Engineer: The target is a DUF4625 domain-containing protein from a Flavobacteriales bacterium, with the sequence MRSANARFAIALLIGLAAFSCKKETDPRVPPSMSFKTGAGYTSSNDPVGPQDTLLIGVVIDRTEDPLTALNVSVAYDGGSSSTVHNEDLSGDHVEYDQQVITRDQSGSEKWIFSVIDRDGNITSRDLTLTVQ

The starting minibinder is SYERRRERLRERAIMLIEELIRSIREFMRRMEEEFRRLSQEALEALAAGEDEPEVQREHRRKRRKIERKYRRLIQMRIVMILISIVLL

A model of the two together, with the target as the first chain:
């Protein structure tokens, strides 16, 4: 029976080797992401008050490759950004709402939403709030 | 007896194949975890101000490294199980 086992094992090896030889050269279509525009959502670069409570929502859709991660970051007054939210993504359609409470000081707040798919394609969208 | 020995060898061969399948599932699971970690790292690098094309290029380079790593692990496990079956 060793010849039958050897043929089965060789077929399994060939199948697994074919799986391991996946090409990563195309696709180049990044994920789709847009800001929600319905009532109650902030979706434009608006002046805002200090300590305003706002809601920024995003709709994320898979294009060619599966979604893998979302990052939400904020940068104040043109400074470096810091992460507010990280999330592993699964599925083909994701909605995420970020509550924003603006600072009690005048200046700018740049809110940055980034999504990456399995092939490393990135889509970023940002909104800049001017606290007055 | 001869028939009992044949039955034990058959049972061991089946157990080896089942172990191979379990190992492949576990390697695939670990690879997916590494891909998710890589995605988080890429987005953190972008948030830290790194250049987006360079972040993408590094992500793809590291992803290919991970794919080669798990391909080698799976191939090595297959060879090891094949040798074990031949030696029964």
């Amino acid at each position: 029976m060793r010849s039958a086992n050897a043929r089965f094992a060789i077929a399994l090896l060939i199948g697994l080797a074919a799986f391991s030889c996946k090409k990563e050269t195309d696709p180049r279509v990044p994920p789709s992401m847009s800001f929600k525009t319905g009532a109650g959502y902030t979706s434009s670069n608006d002046p805002v008050g200090p300590q305003d409570t706002l809601l920024i929502g995003v709709v994320i859709d898979r294009t060619e490759d599966p979604l893998t991660a979302l990052n939400v970051s904020v940068a104040y007054d043109g400074g470096s950004s810091s992460t507010v939210h990280n999330e592993d993504l699964s599925g083909d359609h994701v909605e995420y709402d970020q509550q924003v409470i603006t600072r009690d000081q005048s200046g700018s707040e740049k809110w940055i939403f980034s999504v990456i798919d399995r092939d490393g394609n990135i889509t970023s969208r940002d909104l800049t709030l001017t606290v007055q | 007896s001869y028939e009992r020995r044949r039955e034990r060898l058959r049972e061991r061969a089946i157990m080896l194949i089942e172990e191979l399948i379990r190992s492949i599932r576990e390697f695939m699971r670990r690879m997916e975890e590494e891909f998710r970690r890589l995605s988080q790292e890429a987005l953190e690098a972008l948030a830290a101000g790194e250049d987006e094309p360079e972040v993408q290029r590094e992500h793809r380079r590291k992803r290919r490294k991970i794919e080669r790593k798990y391909r080698r692990l799976i191939q090595m496990r297959i060879v090891m199980i094949l040798i074990s079956i031949v030696l029964l």

Analyst: Every structure here is a prediction, and every outcome is inferred from those structures rather than measured.

Engineer: What happens with L46Y, E52M, H59Y and I78A in the binder?

Analyst: This mutant is predicted to strengthen binding and becomes the template, the design that later changes build on. In the first helix, L46 touches only the target's I122, while tyrosine also reaches S114 and hydrogen-bonds to S124. In the second, Y59 keeps histidine's contacts with target I116 and G120, adds R118 and D119, and hydrogen-bonds to the R118 backbone. M52 gives target I122 a greasier neighbor than glutamate, and A78 makes little contact. The tyrosines' broader coverage plausibly helps, though no change is tested alone.

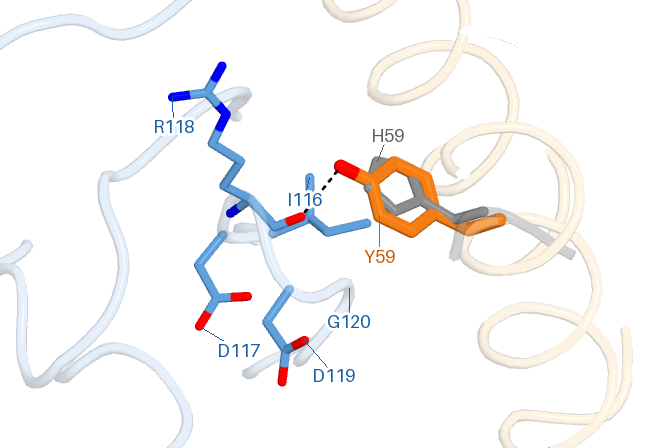
H59Y beside target residues I116 to G120, with the old side chain gray, the new one orange and the target's residues blue. Only one of the repeated predictions is pictured each time, with dashes for its possible hydrogen bonds; the description keeps to bonds found in a majority of the models.

Engineer: How about S39D, Y46E, R60Q and Y70Q?

Analyst: That is expected to be a much weaker binder, so the template stays. E46 loses tyrosine's contacts with target S114 and the hydrogen bond to S124. Q60 still bonds to target D119 but gives up R28 and N121. D39 keeps a hydrogen bond to target T68, and position 70 has no steady contact either way. The binder also shifts, breaking its bonds to target N86, E87 and D88.

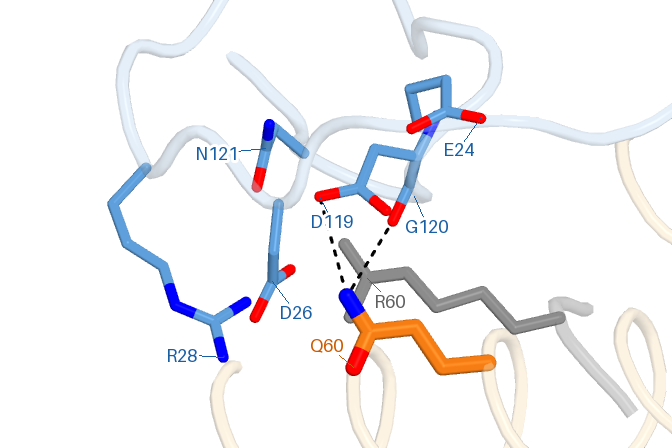
R60Q near the target's R28, D119 and N121.

Engineer: And S39Q with Y70V?

Analyst: The pair comes out behind in the prediction. The binder's S39 hydrogen-bonds to target T68, whereas the longer glutamine only rests against it. Neither residue at 70 holds a target contact, so the lost bond is a reasonable suspect, although an effect on the binder's own fold is possible.

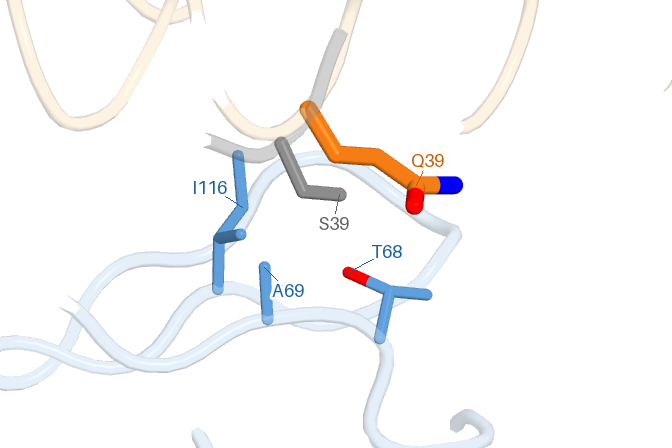
S39Q with the target's T68, A69 and I116.

Engineer: What do F35I and Q40R do?

Analyst: They come out ahead in the prediction, and both join the template. Q40 touches target N86 and hydrogen-bonds to E87's backbone and to D88; arginine trades these for a salt bridge with D88. I35 lies against target R118, as phenylalanine does. Elsewhere, binder E67 gains a salt bridge with R118, and binder L82 meets target L13. Better charge pairing may explain the gain, but the two changes share the credit.

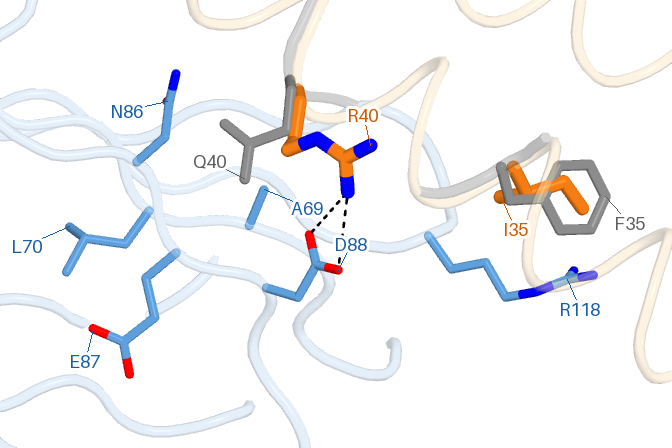
Q40R and F35I with the target's N86, E87, D88 and R118.

Engineer: Next, Y59L and A78G?

Analyst: By the model, this mutant is far less likely to bind. Y59 spans target I116 and the R118 to G120 loop, while leucine reaches only G120 and has no hydroxyl for the backbone bond. G78 loses alanine's contact with target L13, and glycine can also loosen a helix. Either could contribute, and neither is kept.

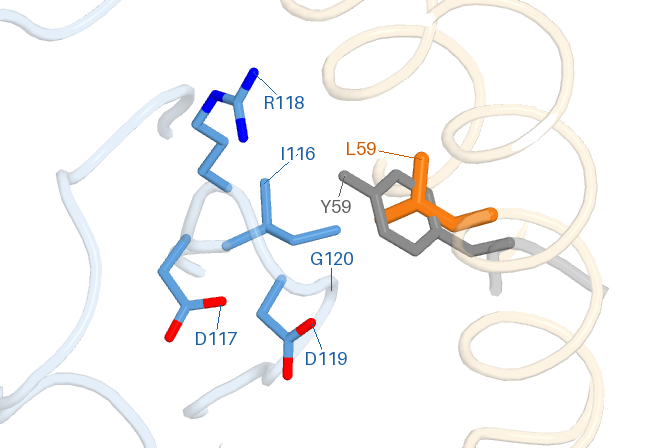
Y59L against target residues I116 to G120.

Engineer: What about R36K with V86Y?

Analyst: Predicted binding is about the same, so the template stands. Lysine keeps arginine's contact with target D88 and adds hydrogen bonds to S90 and the L89 backbone. Y86 loses valine's contact with target A6. These could offset each other, or both could matter little.

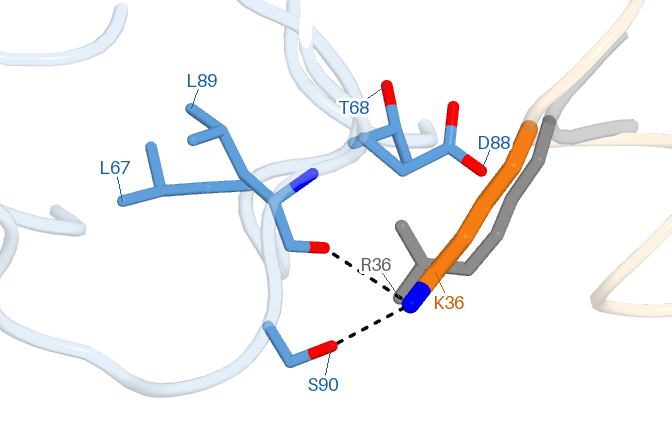
R36K near the target's D88, L89 and S90.

Engineer: And R36K paired with V55A?

Analyst: This one finishes level with the template in the prediction and is not adopted. K36 again sits against target D88 and bonds to the L89 backbone, while position 55 only grazes target I122 as valine or alanine. Across both mutants, lysine looks like an even swap for arginine.

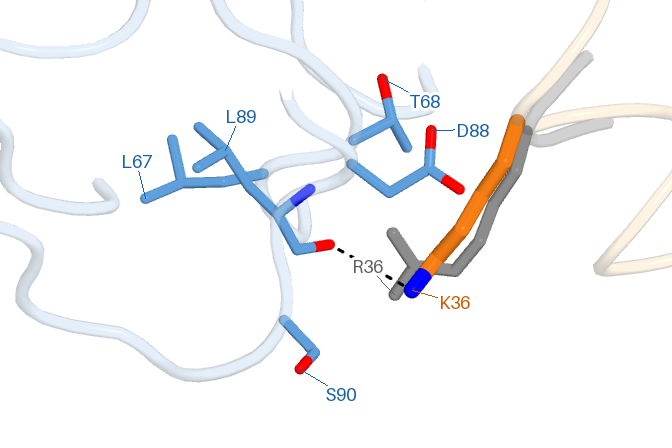
R36K alongside the target's T68, D88 and L89.

Engineer: How do R36Q, A48H, Y59H and L82R fare?

Analyst: Together they are predicted to weaken binding. Returning to histidine at 59 keeps target I116 and G120 but loses R118 and D119. R82 drops leucine's contacts with target A9 and L13. Q36 gains hydrogen bonds to target T68 and D88, and H48 remains at the fringe. The pose moves too, so the cause is uncertain, but the result fits a preference for tyrosine at 59.

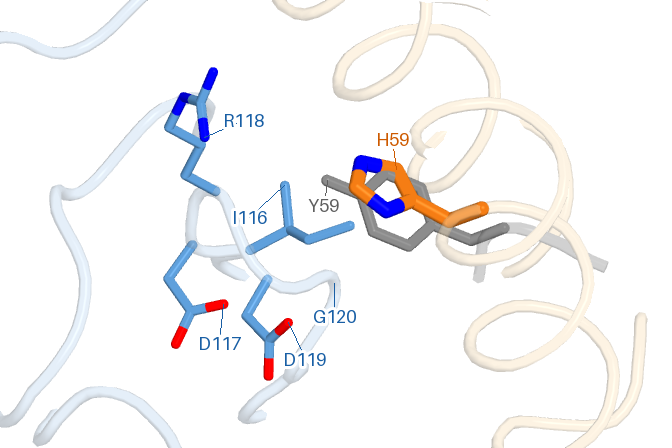
Y59H beside target residues I116 to G120.

Engineer: What comes of M28L and R63L?

Analyst: The model sees no real change in binding, and the template is retained. L63 gives up arginine's salt bridge with target D119 and its bond to the R118 backbone, and binder E32 loses its bridge to R118. In return, the like-charge pairing of R63 with target R118 disappears, and L28 finds target F19. Those two salt bridges seem dispensable in this setting.

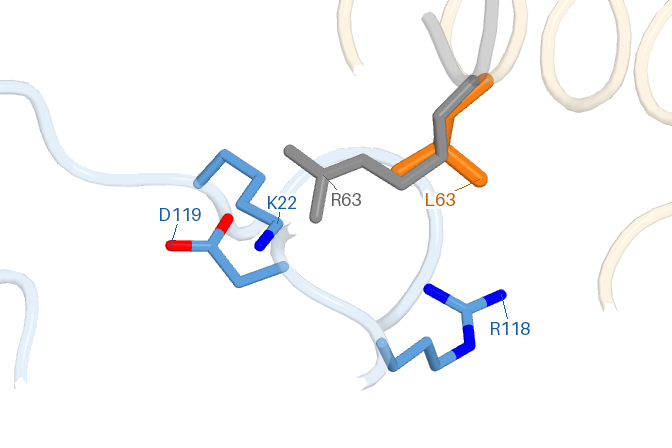
R63L near the target's R118 and D119.

Engineer: And R60F with L82K?

Analyst: The prediction puts this mutant far behind. Binder R60 sits near the like-charged target R28, but it also hydrogen-bonds to N121 and the D119 backbone. Phenylalanine lies against R28 and D119 and makes neither bond, which may cost more than removing the repulsion saves. K82 also loses most of leucine's contact with target A9 and L13.

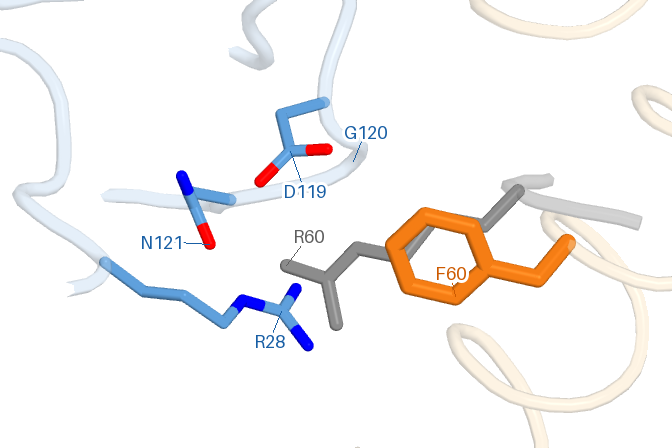
R60F among the target's R28, D119, G120 and N121.

Engineer: What happens with L20M, E32L, A42L and L43R?

Analyst: Binding is predicted to weaken sharply, and the model cannot place the binder with confidence, so there are no new contacts to read. In the template, L43 nestles among target A69 to N71, S114 to I116, and I122. A long, charged arginine probably fits that spot poorly. E32L also removes a partner for target R118, while L20 and A42 have only glancing contacts to lose.

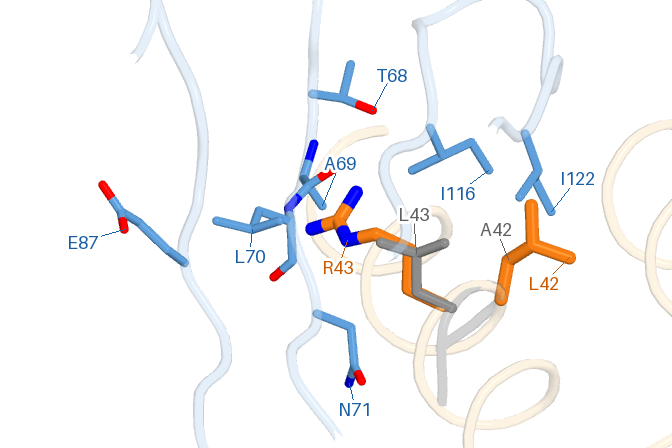
L43R and A42L, laid onto the template's pose, near the target's A69, N71, I116 and I122.

Engineer: How about Y59W and R60Y?

Analyst: This is expected to be a weaker binder. Tryptophan covers the same target residues as Y59 but lacks the hydrogen bond to the R118 backbone. Y60 keeps the bond to target D119's backbone and loses R28 and N121. Binder S39 and R63 lose polar contacts as well. Aromatic bulk alone does not seem to replace the template's bonding pattern.

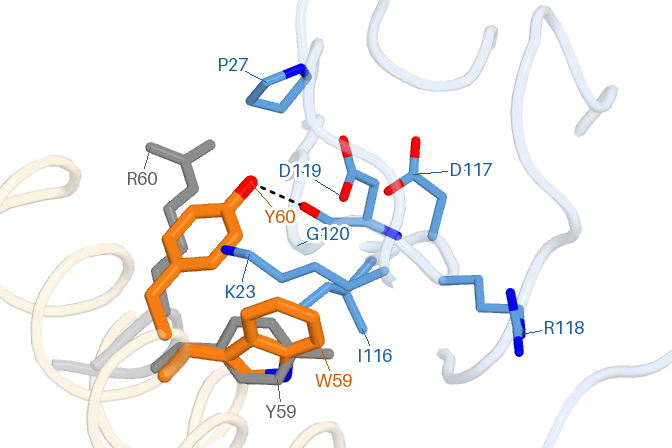
Y59W and R60Y with target residues I116 to G120.

Engineer: And R40E with L43A?

Analyst: They make binding far less likely, by the model. Glutamate at 40 turns the salt bridge with target D88 into a pairing of negative charges. Alanine at 43 only brushes target N71, S114 and I116, leaving leucine's site largely empty. Both look unfavorable, and their shares cannot be separated.

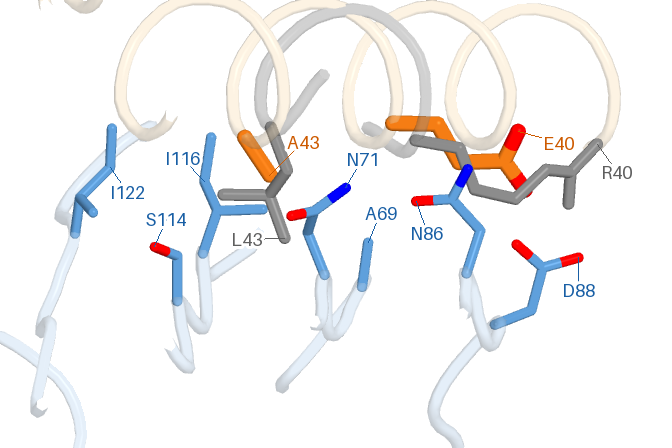
L43A and R40E near the target's N71, D88, S114 and I116.

Engineer: What do R6W, E32P, E44G and V86E do?

Analyst: That mutant falls behind the template in the prediction. Each change removes a target contact: M1 for position 6, the R118 salt bridge for 32, the N86 hydrogen bond for 44, and A6 for 86. Proline and glycine also tend to destabilize helices, and both land in the helix carrying binder L43.

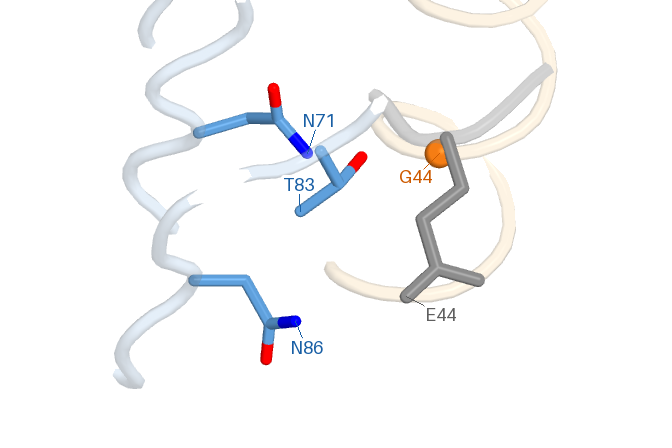
E44G beside the target's N71, T83 and N86.

Engineer: Next, I24W and L88T?

Analyst: Predicted binding holds roughly steady, and neither is carried forward. W24 loses isoleucine's contact with target L16, and T88, at the binder's tip, loses a backbone hydrogen bond to target R2. These contacts with the target's N-terminal stretch appear to count for little.

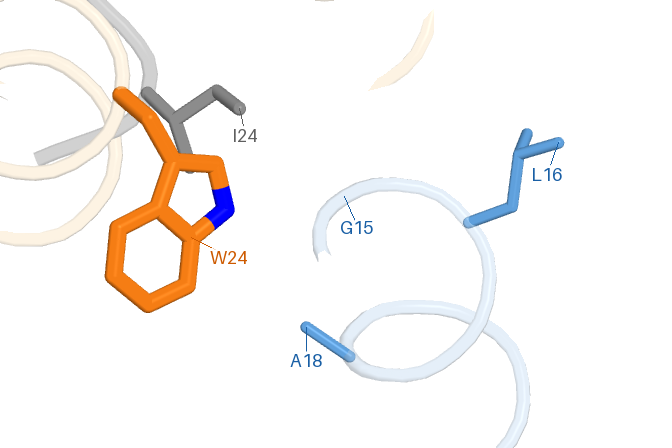
I24W near the target's G15, L16 and A18.

Engineer: And R6S with I17T?

Analyst: The prediction is essentially a tie, leaving the template in place. S6 no longer touches target M1, and T17 exchanges isoleucine's packing on target F8 for faint contact with R7 and A11. Smaller, polar residues seem acceptable at both sites.

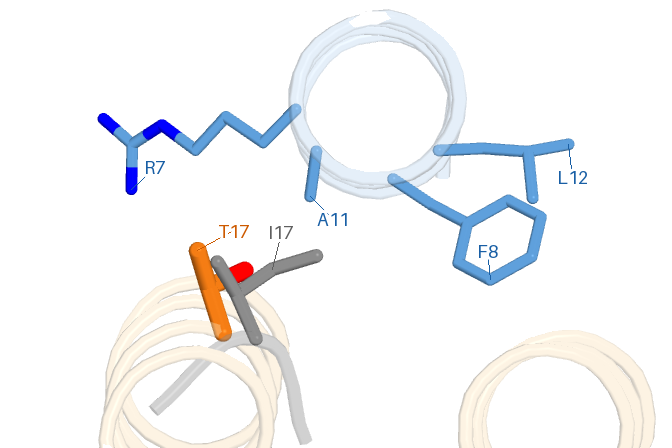
I17T with the target's R7, F8, A11 and L12.

Engineer: What about V79A and L82K?

Analyst: The mutant is about as likely to bind as the template, by the model, and is not kept. A79 loses a marginal touch on target L13, and K82 moves from target A9 and L13 to F8 as the pose shifts. Since L82K is tolerated here, R60F is the likelier cause of the large drop when those two are combined.

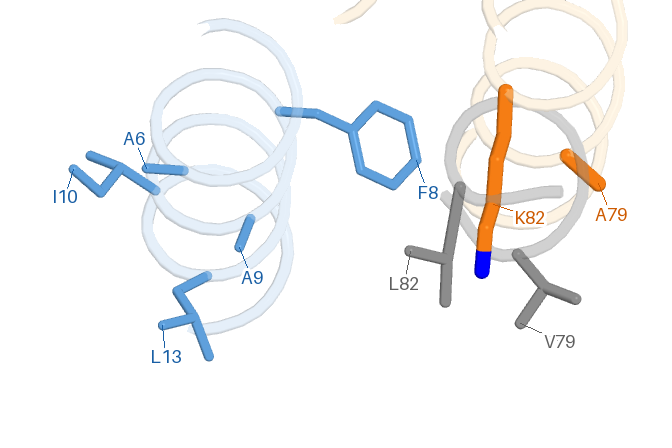
L82K and V79A near the target's F8, A9 and L13.

Engineer: How do E32I, A42R, L43I and A78L fare?

Analyst: They are predicted to weaken binding greatly. I43 keeps most of leucine's neighbors but misses target I122. R42 reaches target I116, G120 and the D117 backbone, I32 loses the R118 salt bridge, and L78 moves from target L13 to L16. The pose shifts, separating binder M52 from I122 and Y59 from I116. Crowding by R42 or isoleucine's different branching could be responsible, but the contacts do not settle it.

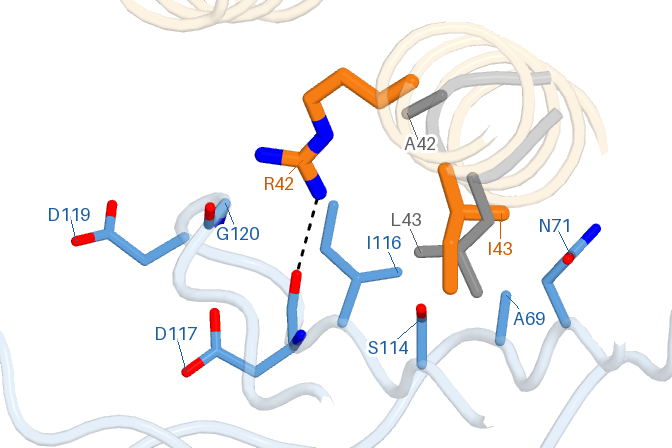
L43I and A42R with the target's A69, N71, I116, D117 and G120.

Engineer: Which design is best overall?

Analyst: The template carrying F35I, Q40R, L46Y, E52M, H59Y and I78A. It is expected to be a much stronger binder than the start, and its interface is modelled with confidence. Its sequence is SYERRRERLRERAIMLIEELIRSIREFMRRMEEEIRRLSREALEAYAAGEDMPEVQREYRRKRRKIERKYRRLIQMRAVMILISIVLL

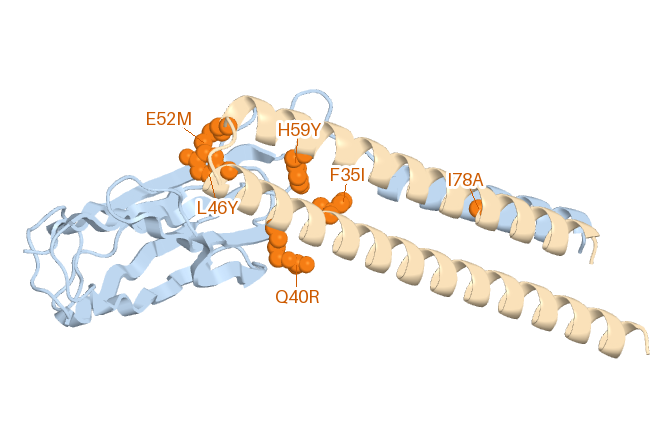
The final complex, with the target pale blue, the binder pale orange and side chains that differ from the start as orange spheres.

Engineer: So what does this target want from a binder?

Analyst: The predictions favor leucine at binder position 43, seated on the target's strands around A69 and I116, with tyrosine at 46 reaching S124 and methionine at 52 against I122. They favor tyrosine at 59 and arginine at 60, both hydrogen-bonding to the target's R118 to N121 stretch, along with arginine at 40 facing D88 and a small hydrogen-bonding serine at 39 beside T68. Binder position 36 accepts arginine or lysine, and contacts with the target's N-terminal helix appear forgiving.

The predictions argue against replacing binder L43, Y59 or R60, placing negative charge opposite target D88, or putting proline or glycine into the contact helices. Because the changes all come in groups, these preferences rest on patterns across mutants rather than on isolated effects.